The binder covers a face of the target built from strands, their neighboring loops and a helical edge, where arginines and lysines lie among hydrophobic side chains. The target is a peptidase C39-like domain-containing protein from Bacteroidota, possibly a single domain of it, and the binder is an antibody Fv. All structures and binding effects described here are computed, not measured.

Target sequence: MKPIITIDHRVQLFAQPTDMTCWSAATTMLFGNRMSVGAGGARLSRRGGLNGSYQNIGAFARAHGLTIHAPQSWHVHRLIELLRNGPVVMMGHRPTGHAVVIGAVESDGTPERTYLKIFDPWPVNSGLIRRRMPYDVMMRKYPMTTRYMLQRPGAVRSHSFSENLFSGTFSN

Starting heavy and light chains: VH: QVQLVQSGAEVKKPGSSVKVSCKASGYTFTDSEYHWVRQAPGQGLEWIGYIVYGFGVIEYNQKFKDKATITADESTNTAYMELSSLRSEDTAVYYCARNYNYLSYWGQGTLVTVSS VL: DIQMTQSPSTLSASVGDRVTITCSASSSVNNLHWYQQKPGKAPKLLIYTVSNRASGVPARFSGSGSGTEFTLTISSLQPDDFATYYCHQEGFRSDTFGQGTKVEVK

Predicted complex (target, then binder):
Amino acid sequence: MKPIITIDHRVQLFAQPTDMTCWSAATTMLFGNRMSVGAGGARLSRRGGLNGSYQNIGAFARAHGLTIHAPQSWHVHRLIELLRNGPVVMMGHRPTGHAVVIGAVESDGTPERTYLKIFDPWPVNSGLIRRRMPYDVMMRKYPMTTRYMLQRPGAVRSHSFSENLFSGTFSN
Amino acid sequence: QVQLVQSGAEVKKPGSSVKVSCKASGYTFTDSEYHWVRQAPGQGLEWIGYIVYGFGVIEYNQKFKDKATITADESTNTAYMELSSLRSEDTAVYYCARNYNYLSYWGQGTLVTVSS
Amino acid sequence: DIQMTQSPSTLSASVGDRVTITCSASSSVNNLHWYQQKPGKAPKLLIYTVSNRASGVPARFSGSGSGTEFTLTISSLQPDDFATYYCHQEGFRSDTFGQGTKVEVK
């Protein structure tokens, strides 16, 4: 039996202000901002949803300095790898898609013993945190035809340190 | 609209057990958390645990792990909590609460009195 | 296991007073709620997720804070506000309530 891994990032819930702005609110949670992030030149639908083409999601990610991971089988081990670098926006393709933040995982490496903390910017003006959602339930509850993962570039390794000389150096 | 109706007050002897029910009516979400919270006379709120029967998840406060058993019957929209090996310090009002938007719905409470 | 400590335990106040109740966590919490309870009644949600008023809660109630320190404020106390107030943290595995703050007439 493999050891249990726990990753639990500080994420502050940010609710979407309108029905179609989950993409903005979920992404805002990655930065900890109190103001919604904008489209940054990416194309929106007439109702304000983010256009789901790979080129457009890529433009959105680039505008905010985010790493984009294309749709793939998001096996438990791969998800844990992403979460070691920070919270992750899981974004589905429109019109049936949604965007949420995965902020925590507890897992022994198997789907059956993997639980996730989901920061959902919906309902409008409220949002919802779903703790300890089983992995298989998450995969069914957020039925996306494509699943992009967006993330801030991994933090440069922080030492617990009093040495000031090289802090904040160079993933830049 | 959701309403939670709990079973009636119970008077029990030390060493016995009791099963409190909490029936939900109105629209319910199967991924909602159903919590149990107790309040001893003159005391504060104490969290016991929760169940999510749509997920098949049950979590307990470690203090109550060997005292309380939380179950549910999805077909009747009823959650249950059984308390075993009752002692006088288990005398309290026991609330069920449904977590959709942060414990927004509370039952009326069930007084369990444990006395010889 | 996160402990939640409220301050003060009891507070005497008059109608019109500004009332401040604090809640301190033993470690950082991401999600914190406030409840009001009157004798013989179930608790009622006031503030969810630190600062959001629940439906029907008057604007005189506000919440703030982050990390380990959180505050409930009643800007101008009304007769209906004499009650006991609880903070509640929602953790990854388990929940914790503060011990309560009774607000009573001076």

Numbering is sequential along each chain. In the starting model, heavy-chain Glu33 and Tyr50 and light-chain Glu90, Gly91 and Asp95 gather around target Arg131. Light-chain Phe92 rests on the strands nearby, and heavy-chain Phe55 covers target Met133, Pro134 and Val137. Each candidate is built on and compared with the baseline, the best design so far.

The first candidate swaps heavy-chain Asn101 to Leu and light-chain Asn31 to Lys, and its predicted grip on the target is far looser. In the baseline, Asn101 (CDR-H3) grazes target Ser126, Gly127 and Leu128, while Asn31 (CDR-L1) lies against target Ile129. The candidate has no reliable pose. A lysine may be unwelcome on this basic face, but the swaps cannot be separated.

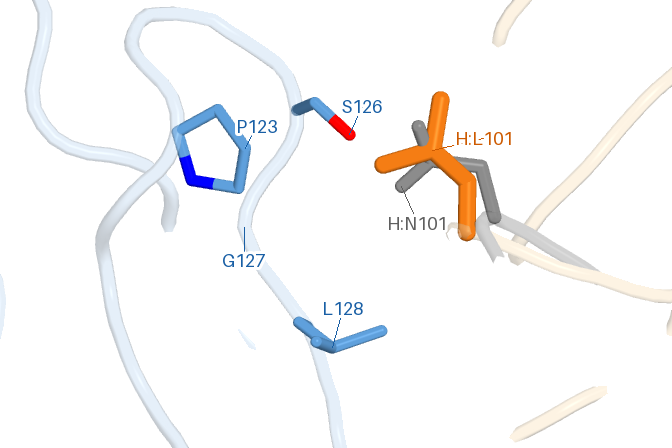
Heavy-chain Asn101 to Leu, laid onto the earlier pose near target Ser126, Gly127 and Leu128, with the old side chain gray, the new one orange and target residues blue. In every panel, a dashed line is a polar contact in that particular model; only those that persist from model to model count as bonds in the text.

Relative to the baseline, heavy-chain Asn101 to Tyr seems to leave predicted complex formation about unaffected. The tyrosine finds no lasting partner. Elsewhere, light-chain Glu90 gains a salt bridge to target Lys117, and heavy-chain Phe55 leaves target Pro134. Position 101 appears to have room for a larger residue, and the baseline stands.

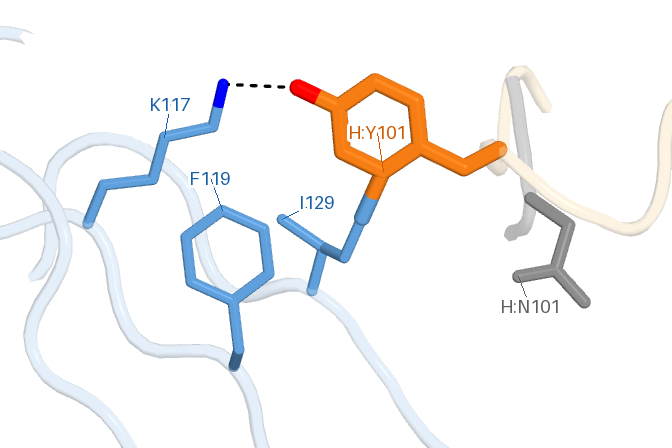
Heavy-chain Asn101 to Tyr, with the old binder laid onto the new pose, and target Lys117, Phe119 and Ile129.

Introducing heavy-chain Glu33 to Thr with light-chain Phe92 to Trp lowers predicted affinity. In CDR-H1, the salt bridge from Glu33 to target Arg131 gives way to a glancing contact. In CDR-L3, Trp92 keeps the phenylalanine's contacts, reaches target Tyr115 and hydrogen-bonds to target Glu106. The lost charge pair is the likelier cost, although neither swap is tested alone.

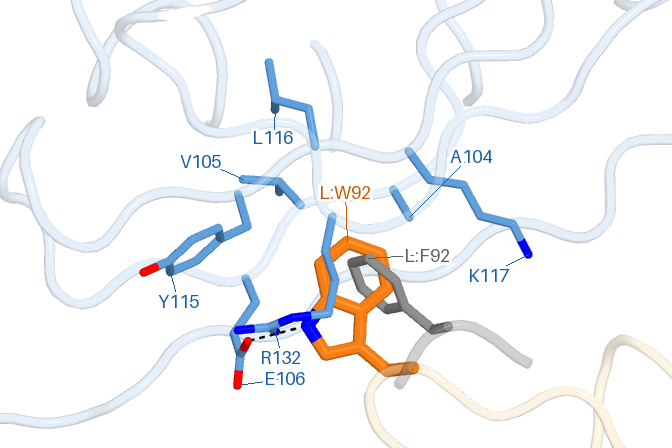
Light-chain Phe92 to Trp, with target Ala104, Glu106, Tyr115, Lys117 and Arg132.

All told, the candidate with light-chain Asn31 to Leu and light-chain Arg93 to Phe is predicted to bind far more weakly. Baseline Arg93 (CDR-L3) pairs with target Glu106 while lying against the like-charged target Arg132, and Asn31 meets target Ile129. Leucine might seem a natural neighbor for isoleucine, yet no dependable pose emerges.

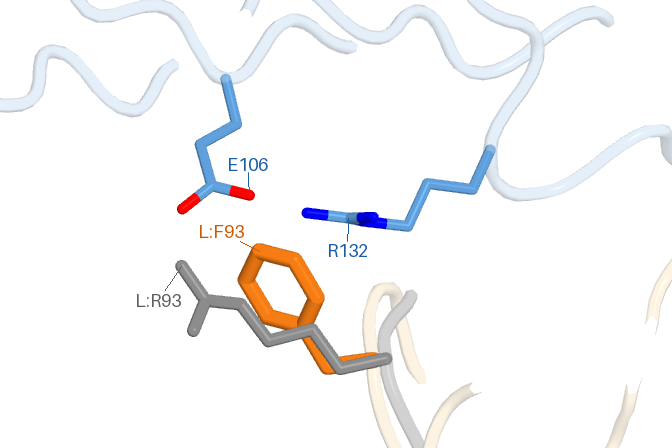
Light-chain Arg93 to Phe, with target Glu106 and Arg132.

With heavy-chain Leu103 to Ser and light-chain Arg93 to Phe, the modelled grip is about as tight as before. Position 103 (CDR-H3) has no persistent target contact in either form. Phe93 gives up the salt bridge and settles against target Glu106, Arg113 and Tyr115. The pose shifts, and heavy-chain Glu59 trades its salt bridge with target Arg132 for a hydrogen bond to Tyr115. The baseline is kept. Since Phe93 is tolerated here, suspicion falls on light-chain Asn31 to Leu in the previous candidate.

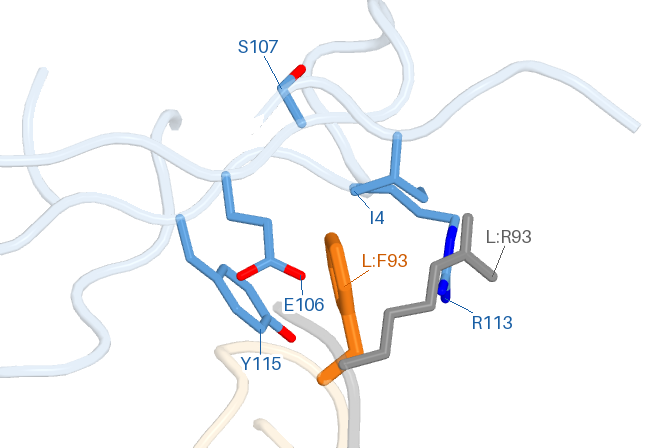
Light-chain Arg93 to Phe, with the old binder laid onto the new pose, and target Glu106, Arg113 and Tyr115.

Against the baseline, heavy-chain Glu33 to Arg seems to strongly disfavor complex formation in the prediction. The swap removes the salt bridge to target Arg131, and no convincing pose remains. Repulsion is the probable reason, since a positive charge would now face the target's run of Arg130, Arg131 and Arg132.

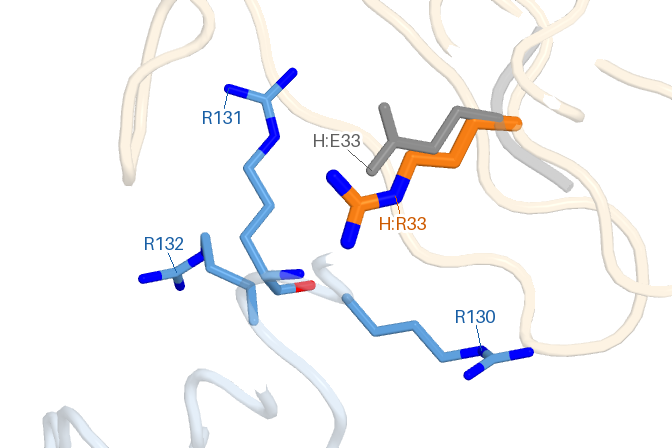
Heavy-chain Glu33 to Arg, laid onto the earlier pose, with target Arg130, Arg131 and Arg132.

Introducing light-chain Phe92 to Tyr sharply lowers predicted affinity. Phe92 nestles against target Ala104, Val105, Glu106, Leu116, Lys117 and Arg132, whereas the tyrosine candidate cannot be placed with confidence. Bulk alone is an unlikely cause, because the Trp92 candidate stayed in this site. A hydroxyl at the ring's tip may instead be buried without a suitable partner.

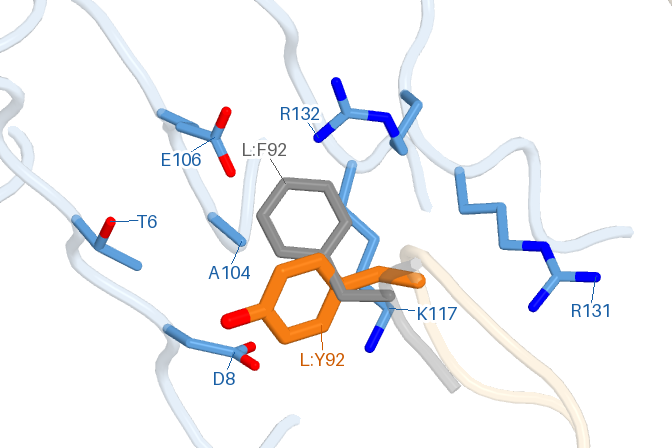
Light-chain Phe92 to Tyr, laid onto the earlier pose, with target Asp8, Ala104, Glu106, Lys117 and Arg132.

All told, heavy-chain Tyr50 to Glu gives a candidate expected to bind much more weakly. The Tyr50 ring (CDR-H2) lies against target Arg131, and with glutamate there is no trustworthy pose. Although an acid could pair with arginine, this one is already flanked by acids. Another may crowd the negative charges while removing a supporting surface.

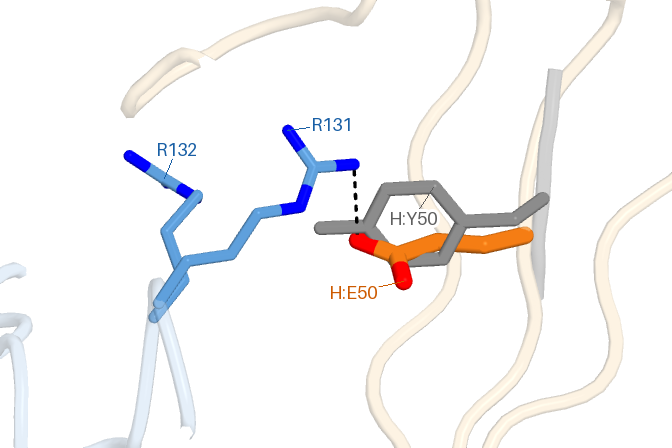
Heavy-chain Tyr50 to Glu, with target Arg131 and Arg132.

The light-chain Ser94 to Thr candidate has a tighter predicted grip and becomes the baseline. Both residues only brush target Arg131, while light-chain Asn52 gains a hydrogen bond to target Gln12. The local contacts do not explain the gain, though the branched threonine may steady CDR-L3.

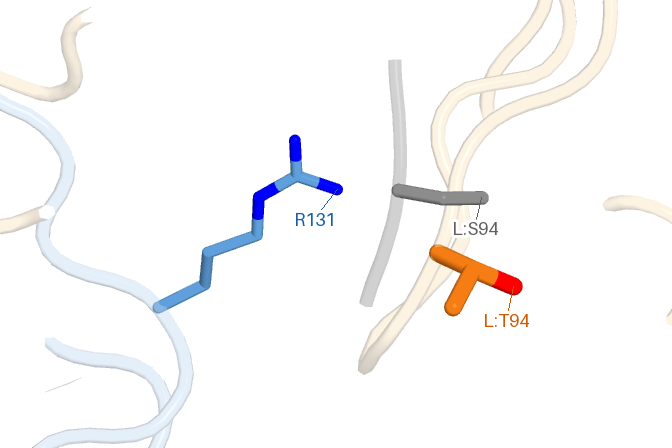
Light-chain Ser94 to Thr, with target Arg131.

Relative to that baseline, heavy-chain Tyr27 to Ile with heavy-chain Phe55 to Tyr seems to favor predicted complex formation, and both are carried forward. Position 27 (CDR-H1) makes no steady contact before or after. Tyr55 (CDR-H2) still covers target Met133, Pro134 and Val137, exchanges Arg130 for Arg132, and hydrogen-bonds to the backbone of Arg131. The light-chain Asn52 hydrogen bond disappears. A ring that keeps its packing while adding a polar contact is a plausible cause, but an indirect effect of Ile27 remains possible.

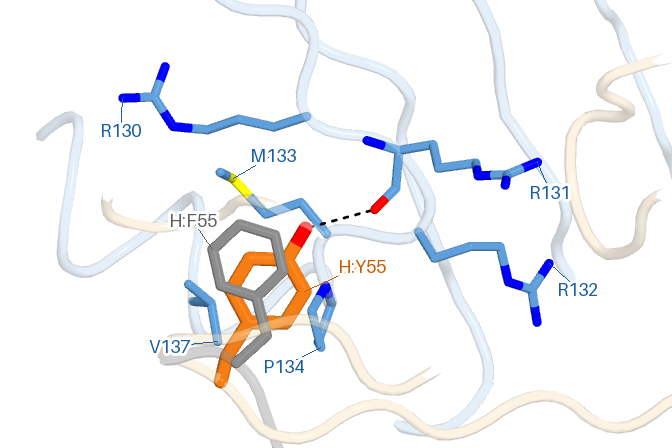
Heavy-chain Phe55 to Tyr, with target Arg131, Arg132, Met133, Pro134 and Val137.

Introducing heavy-chain Tyr55 to Pro and heavy-chain Tyr102 to Phe greatly lowers computed affinity. Pro55 retains only the contact with target Pro134. Phe102 (CDR-H3) still touches target Leu13 and Ile129 but loses the tyrosine's hydrogen bond to the Leu13 backbone. Either swap may contribute, with proline both uncovering the hydrophobic patch and possibly bending CDR-H2.

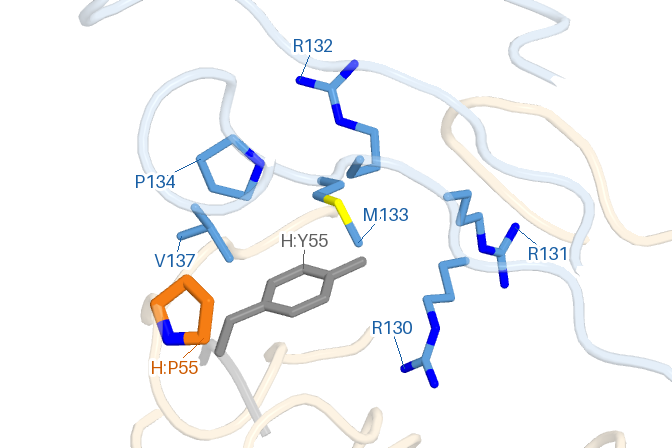
Heavy-chain Tyr55 to Pro, with target Arg131, Met133, Pro134 and Val137.

All told, the candidate with heavy-chain Val52 to Ile and light-chain Asn30 to Asp is predicted to bind more strongly, and it becomes the baseline. Position 52 (CDR-H2) stays at the fringe of target Arg131 and now also grazes Arg132. Asn30 (CDR-L1) had touched target Arg10 and hydrogen-bonded to the Asp8 backbone. Asp30 instead forms salt bridges with target Arg10 and Lys117, hydrogen-bonds to the Val11 backbone and meets Phe119. This charge matching probably drives the gain, which comes despite loss of the heavy-chain Tyr55 hydrogen bond, though the swaps are not isolated.

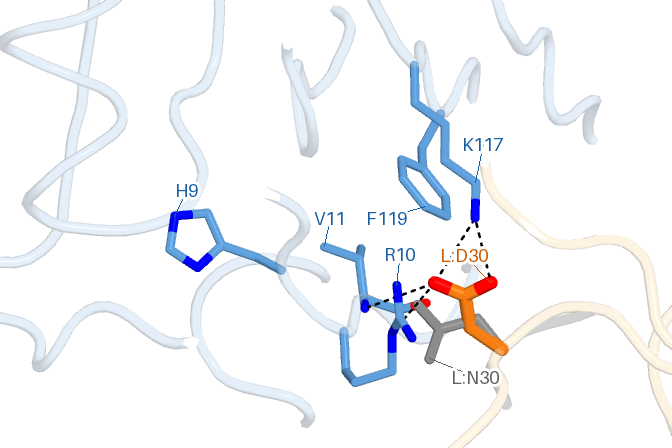
Light-chain Asn30 to Asp, with the old binder laid onto the new pose, and target Arg10, Val11, Lys117 and Phe119.

With heavy-chain Tyr50 to Trp and light-chain Tyr48 to Pro, the predicted grip is far looser. Trp50 keeps target Arg131 and adds Arg132, but heavy-chain Val57 loses target Tyr115 and Arg132. Framework position 48 gives up only a faint contact with target Ser126, while light-chain Asp30 leaves target Phe119 and approaches the like-charged Asp8. The larger ring may displace its neighbors, or proline may distort the framework.

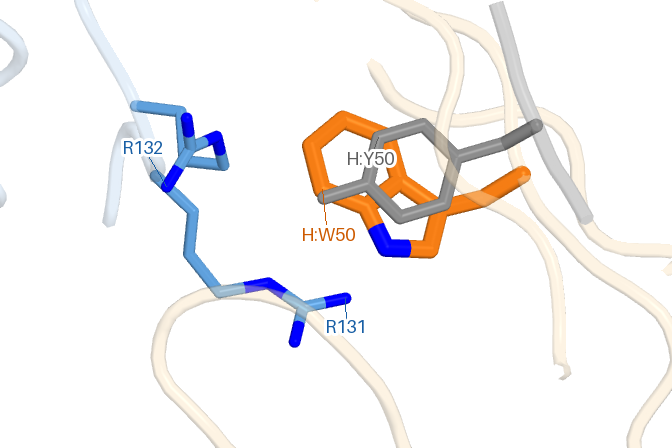
Heavy-chain Tyr50 to Trp, with target Arg131 and Arg132.

Compared with the baseline, heavy-chain Glu33 to Asp with light-chain Asp30 to Asn seems to disfavor modelled complex formation. Asp33 keeps the charge but scarcely reaches target Arg131. Asn30 hydrogen-bonds to target Asp8 and touches Arg10, without the salt bridges to Arg10 and Lys117. Both swaps remove charge pairs, so either could account for the decline.

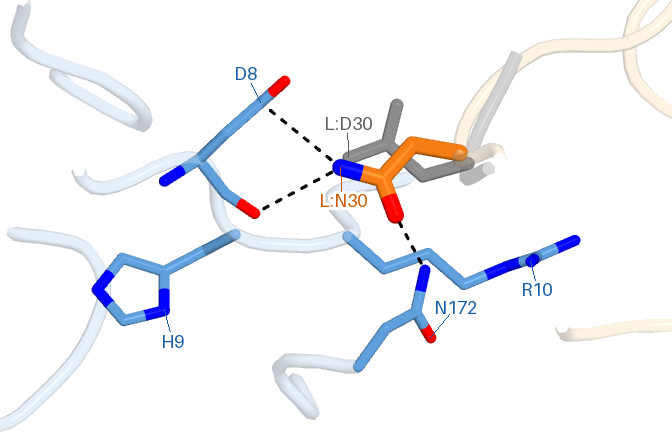
Light-chain Asp30 to Asn, with the old binder laid onto the new pose, and target Asp8, His9 and Arg10.

The best design overall carries heavy-chain Tyr27 to Ile, Val52 to Ile and Phe55 to Tyr, with light-chain Asn30 to Asp and Ser94 to Thr. It is predicted to bind far better than the starting design, and its interface is modelled with confidence.

Final heavy and light chains: VH: QVQLVQSGAEVKKPGSSVKVSCKASGITFTDSEYHWVRQAPGQGLEWIGYIIYGYGVIEYNQKFKDKATITADESTNTAYMELSSLRSEDTAVYYCARNYNYLSYWGQGTLVTVSS VL: DIQMTQSPSTLSASVGDRVTITCSASSSVDNLHWYQQKPGKAPKLLIYTVSNRASGVPARFSGSGSGTEFTLTISSLQPDDFATYYCHQEGFRTDTFGQGTKVEVK

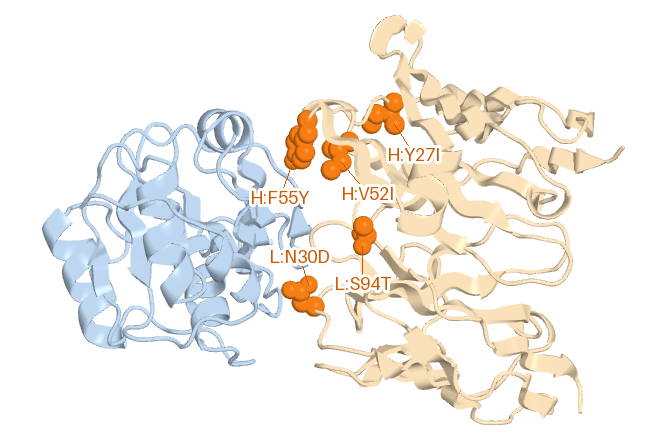
The whole final complex, with the target pale blue, the binder pale orange and side chains that differ from the start as orange spheres.

For this target, the predictions favor acids placed within reach of its basic residues. Heavy-chain Glu33 and light-chain Asp95 pair with target Arg131, heavy-chain Asp31 with Arg130 and Lys141, heavy-chain Glu59 with Arg132, and light-chain Asp30 with Arg10 and Lys117. They also favor aromatic rings of the appropriate shape: heavy-chain Tyr50 against target Arg131, heavy-chain Tyr55 over Met133, Pro134 and Val137, and light-chain Phe92 on the strands around Ala104 and Leu116. Threonine is preferred to serine at light-chain 94, while heavy-chain 101 and 103 and light-chain 93 appear more tolerant of change.

The predictions argue most clearly against arginine at heavy-chain 33, glutamate at heavy-chain 50 and tyrosine at light-chain 92. On the evidence of paired swaps only, they also discourage shortening or neutralizing heavy-chain Glu33, replacing light-chain Asn31, and placing proline at heavy-chain 55 or light-chain 48.